Side-chain changes in a minibinder against a Corallococcus L7/L12 domain protein

The target, from a Corallococcus ribosomal protein L7/L12 C-terminal domain-containing protein: MDFSKKAVDVLSELRGRGLTVEQALNEMRGMKLGLINVVKALRAVEGMGLRDAVDLMDSRGDSKEF

The starting minibinder, 90 residues long: SLKIVIKLAKDAINIFRGKDEKLVKLIKEPVEKAEKVAEDELIAGFAKEIAEILYEAAKRSKDEEVKEEILEDAELFEDLAEEFEEELSQ

Predicted structure:
């Protein structure tokens, strides 16, 4: 499975359900899609700048779980 | 922090395993070096080194889909290097 596409699809679906970005990231934790794919998904789905996406994930302290 | 940039590079290794094994081998060396030092002042240099490895792999890639994946990641690490280089130049 293309984990880059899966990360975009999962984030988009969770956001469509009304979850906040933080709640969506909590749901994606443990899915092992790869942090790089989650960062790309934040950029694609939320329009987040690269530095902001990286800083968000860094600030959470759980980057290893993705 | 350098830890998160290392994680991004490790995920690239996982993505390209089975697709471009030379690329995987080349990324592992700077990742292992960065893990030993773990100093945030090294982020820009580390990201630059990863981007250079990815651009070279894209030049030799014969699979257009893999080449596009490599270029996307090369540009991501190049952008990261630029972001953190500006911070160090304050």

The site was mostly helical. Target residues L35, I36, L50, V54 and M57 offered a hydrophobic surface, accompanied by charged K40, R43, R51 and D58. The binder's helix 1 lay along target L35, I36 and V54, while its helix 4 faced target K40, L50 and R51. All structures and binding outcomes here were computational estimates, and none was measured. Each mutant was compared with the parent sequence, meaning the best design up to that point, and every change was in the binder.

1. L76→Y replaced a helix 4 leucine that rested against target K40 and L50. Predicted binding went down sharply, and the change was dropped. The mutant could not be placed reliably on the target, perhaps because tyrosine's larger, more rigid ring did not fit the space.

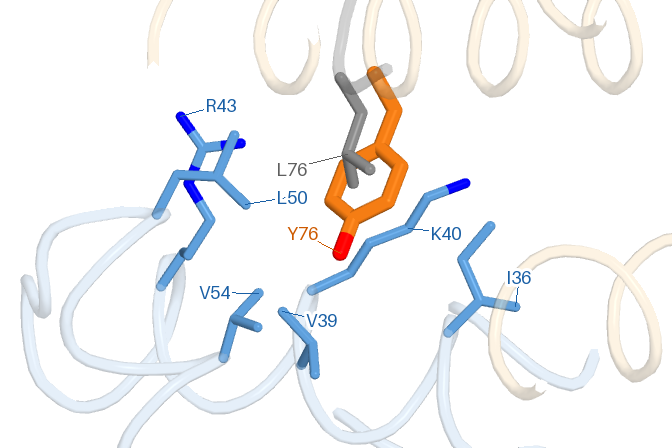
L76→Y, with the old side chain in gray, the new one in orange and target residues, including I36, K40 and L50, in blue. Only one of the repeated predictions is pictured each time, with dashes for its possible hydrogen bonds; a bond that most other predictions lack is treated as absent in the text.

2. D11→F changed a helix 1 aspartate that lay against target G34, L35 and I36 and hydrogen-bonded to the backbone of the last two. The mutant was predicted to come out far behind the parent sequence and was discarded. No dependable binding position emerged. A carboxylate can accept hydrogen bonds from backbone amides and a phenyl ring is no substitute, so an anchor was probably lost.

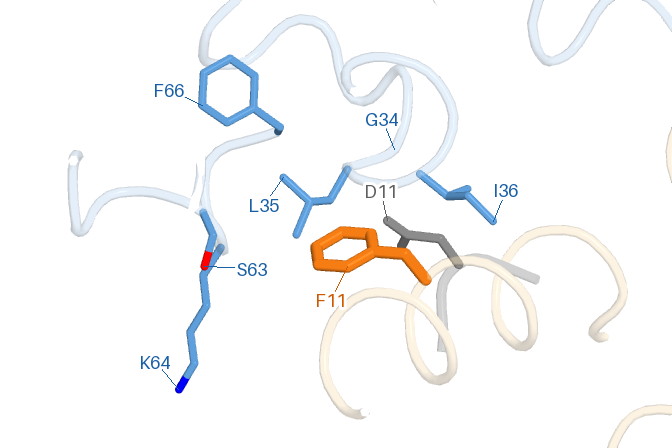
D11→F beside target G34, L35 and I36.

3. I4→H + K7→L + D79→L altered both contacting helices. Binder I4 had touched target L35, V54, M57, D58 and S63, K7 had met L35 and K64, and D79 had grazed R43 and L50. With these changes the design became a weaker binder in the model, so the parent sequence stood. H4 retained only target D58, L7 scarcely reached L35, and L79 leaned on L50. Binder S1 also lost its backbone hydrogen bond to target D58, and E72 its packing against K40. Thinner hydrophobic contact along helix 1 was a plausible cause, though no change was isolated.

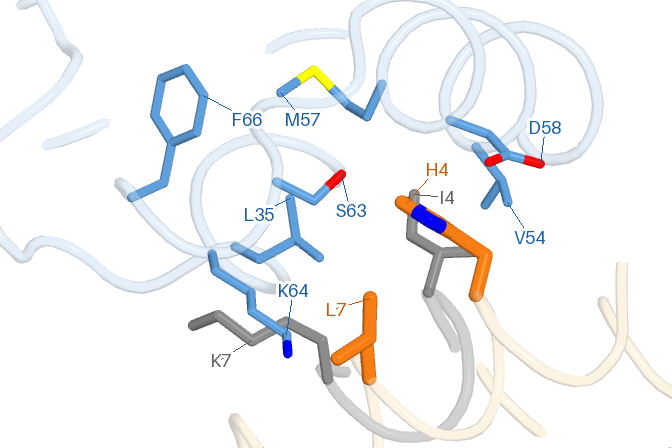
I4→H + K7→L near target L35, V54, M57, D58 and K64.

4. K7→M + F84→H + E87→L replaced the lysine beside target L35 and K64, a phenylalanine against target R51, and a glutamate salt-bridged to that arginine. Afterward the binder showed a large loss in predicted affinity, and none of the changes was kept. Its placement was uncertain. Disturbing the ring and the charge beside R51 together may have mattered, but K7→M could also have contributed.

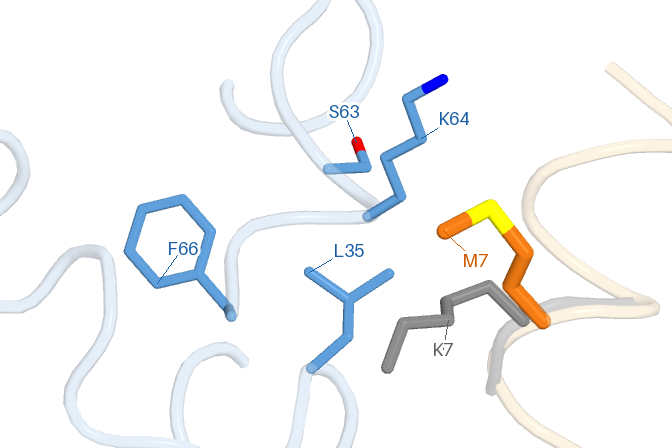
K7→M with target L35, S63, K64 and F66.

5. E75→K reversed a charge at a helix 4 position with no lasting target contact. Predicted binding stayed about where it was, and E75 was retained. The lysine found no steady partner either, which suggested that this position lay outside the interface.

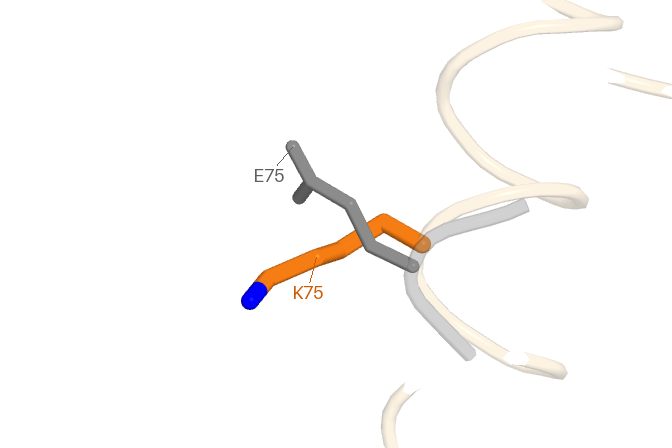
E75→K, with no target residue near enough to draw.

6. D73→Q changed a helix 4 aspartate that formed a salt bridge with target K40. The mutant came out ahead in the prediction and became the parent sequence. Q73 hydrogen-bonded to K40, while binder L76 lost contact with target L50. The longer, neutral side chain may have met the lysine at a better angle, or cost less to take out of water.

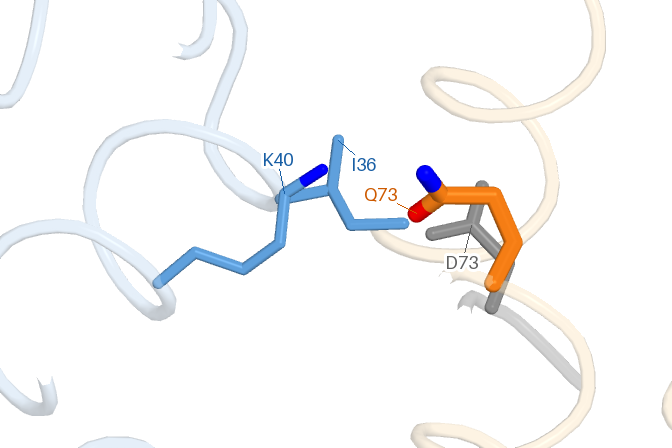
D73→Q next to target I36 and K40.

7. L2→M changed a helix 1 leucine that made no consistent contact with the target. Once it was introduced, the design became a tighter binder in the model, and M2 was carried forward. Methionine made no consistent contact either, so the contacts did not explain the gain.

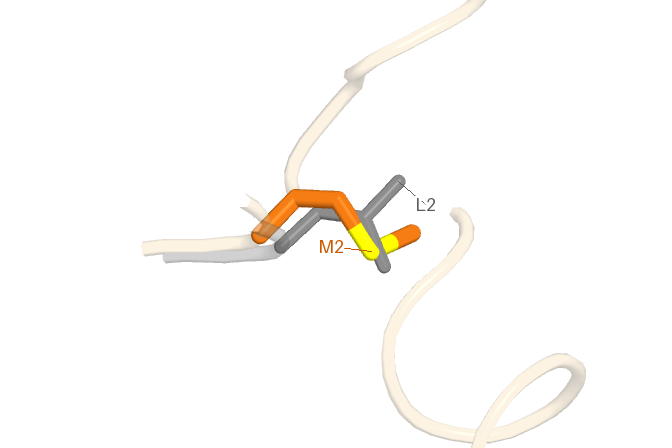
L2→M, with the target too distant to appear.

8. D11→N put an amide in place of the carboxylate bonded to the backbone of target L35 and I36. The binder showed a large loss in computed affinity, and D11 stayed. No trustworthy complex was obtained. Since asparagine is nearly the same size as aspartate, the position probably depended on the charge or on having both oxygens available as acceptors.

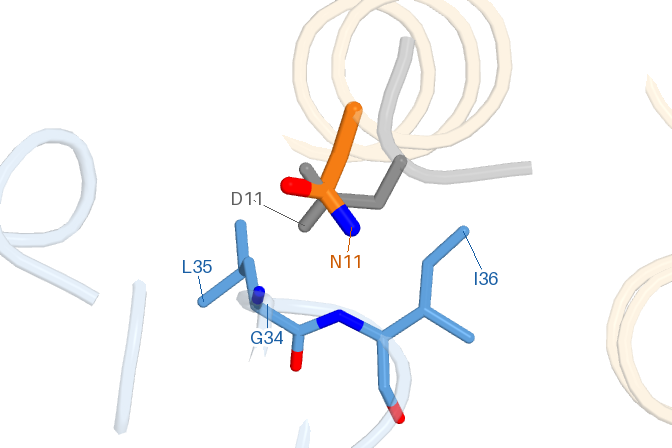
D11→N at target G34, L35 and I36.

9. D79→E lengthened a helix 4 side chain that only brushed target R43 and L50. Predicted binding was essentially unchanged, and the parent sequence stood. E79 did form a salt bridge with R43 and settle against L50. The cost of ordering a flexible, well-hydrated side chain may have offset those contacts.

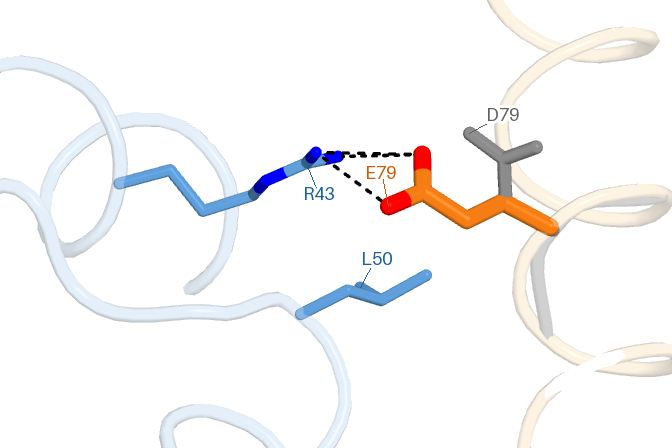
D79→E facing target R43 and L50.

10. S1→M + A12→L + D79→E combined that glutamate with changes near the binder's N-terminus. S1 had hydrogen-bonded to target D58, A12 on helix 1 had skimmed I36, and D79 had hardly reached R43 and L50. The mutant was predicted to finish ahead of the parent sequence, and all three changes were adopted. M1 lay across target V54, D55 and D58, L12 pressed on I36, and E79 again engaged R43 and L50, while binder D11 lost its packing against L35. Because D79→E alone had been neutral, added hydrophobic contact seemed the likelier source, though M1 and L12 could not be credited separately.

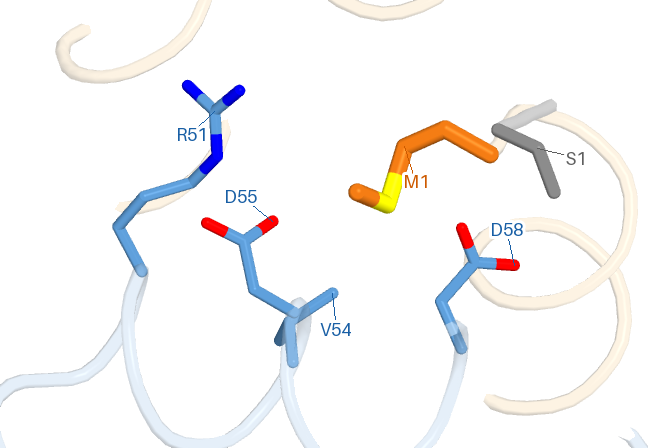
S1→M among target R51, V54, D55 and D58.

11. I4→Y + D11→I + E87→Q replaced the isoleucine on the target's L35, V54 and M57 patch, the aspartate bonded to its backbone, and the glutamate paired with its R51. The design became a far weaker binder in the prediction and was set aside. It had no well-defined position on the target. Losing D11 could have been enough, judging from earlier mutants, so little could be learned about the other changes.

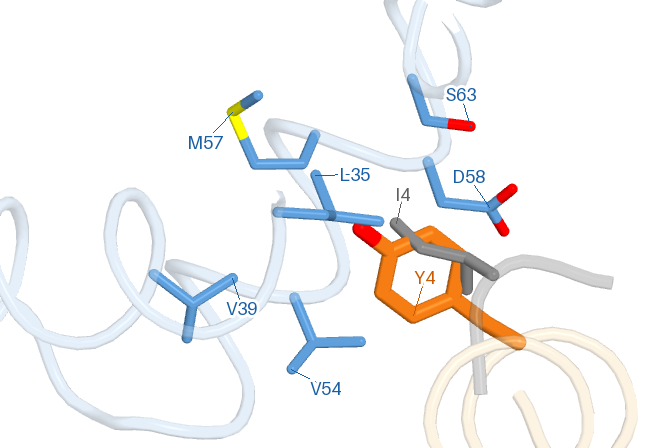
I4→Y near target L35, V39, V54 and M57.

12. L12→Q changed the recently added leucine that touched target I36. The binder then showed a large loss in expected affinity, and L12 was kept. The model could not settle on a bound arrangement. Alanine and leucine had both been tolerated here, so the likely problem was a polar amide against a hydrophobic side chain that offered no hydrogen bonds.

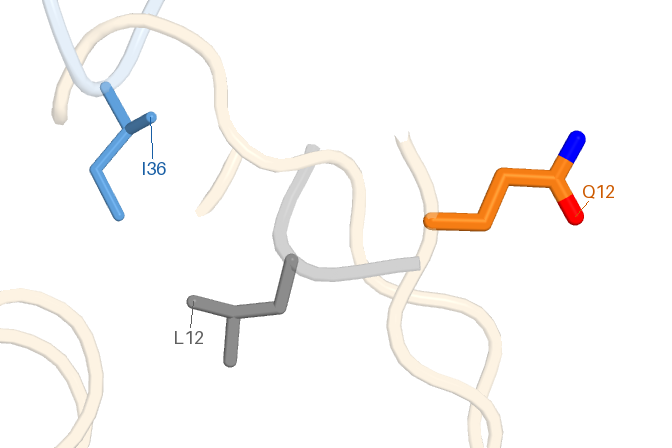
L12→Q beside target I36, with the mutant overlaid on the parent sequence's pose.

13. F84→L removed the helix 4 aromatic ring that lay against target R51. Predicted binding went down, and F84 remained. L84 made only glancing contact with R51. Binder E83 traded its packing on that arginine for a hydrogen bond to its backbone, and binder M1 lost target D55 and D58. A broad, flat ring probably supported the arginine better than a branched side chain could.

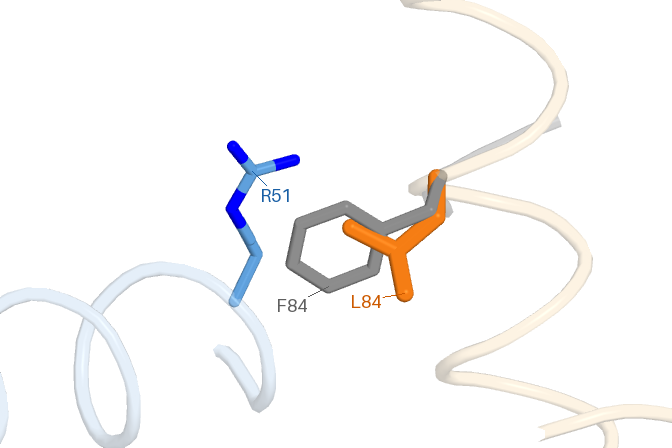
F84→L alongside target R51.

14. L76→V shortened a leucine that by now contacted target I36 and L50. The mutant was computed to fall behind the parent sequence and was not kept. V76 reached only L50, and target I36 also lost binder L12, although it gained binder F77. Together with the tyrosine result, this suggested a space suited to leucine's size and shape.

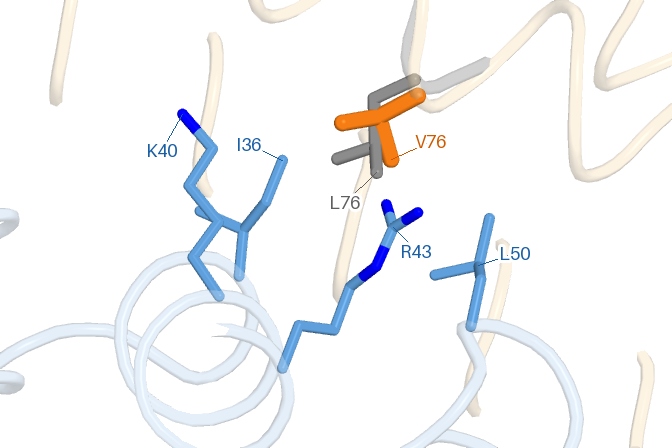
L76→V with target I36, K40, R43 and L50.

15. M1→W + D11→E + E79→R changed the methionine on target V54, D55 and D58, the aspartate at the L35 and I36 backbone, and the glutamate at R43 and L50. With these in place the design became a much weaker binder in the model, and the parent sequence stood. No reliable docking geometry resulted. E11 may have been too long for the backbone site, R79 may have repelled target R43, and W1 added bulk, but their effects could not be separated.

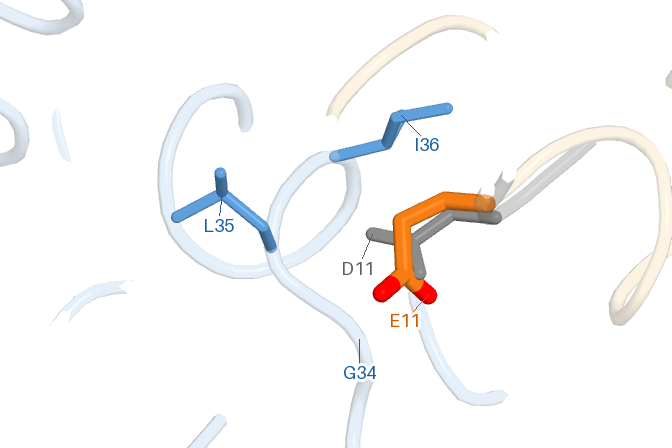
D11→E near target G34, L35 and I36.

16. I4→V trimmed one carbon from the side chain touching target L35, V54, M57, D58 and S63. Afterward the binder showed a gain in predicted affinity, and the change was kept. V4 held on to V54, M57 and D58, and binder M1 gained a backbone hydrogen bond to D58. The smaller, still hydrophobic residue may have let the start of the helix seat more comfortably.

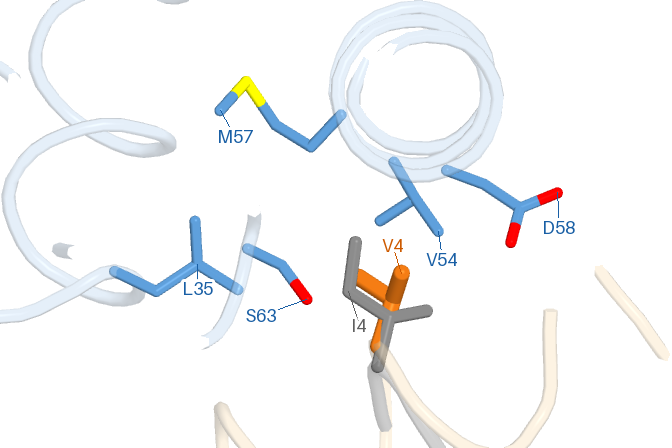
I4→V against target L35, V54, M57, D58 and S63.

The best design carried S1→M + L2→M + I4→V + A12→L + D73→Q + D79→E and was predicted to bind far better than the start, with a confidently modelled interface.

Its sequence: MMKVVIKLAKDLINIFRGKDEKLVKLIKEPVEKAEKVAEDELIAGFAKEIAEILYEAAKRSKDEEVKEEILEQAELFEELAEEFEEELSQ

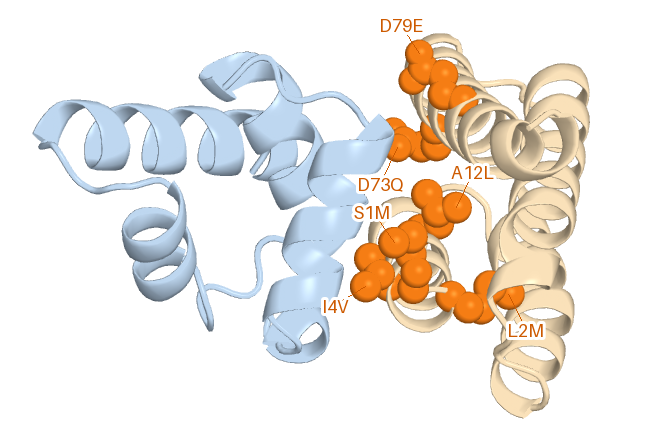
The final complex, with the target in pale blue, the binder in pale orange and side chains that differ from the start as orange spheres.

On the binder's helix 1, the predictions favored aspartate at position 11, hydrogen-bonded to the backbone of target L35 and I36. Every mutant that replaced it fared far worse. Nearby they favored nonpolar side chains: a compact valine at 4 against target V54 and M57, and methionine at 1 with leucine at 12, which arrived together. Binder L8 also covered target L35 and I36 but was never varied, and M2 helped for no evident reason.

On helix 4, the predictions favored leucine at 76 against target I36 and L50, glutamine at 73 for K40, and phenylalanine at 84 for R51. Binder E72, E79 and E87 paired with target K40, R43 and R51 respectively, although adding the R43 salt bridge alone brought no clear gain. The changes to avoid, by these predictions, were even conservative substitutions at 11, a polar residue at 12, a bulkier or shorter one at 76, and loss of the ring at 84.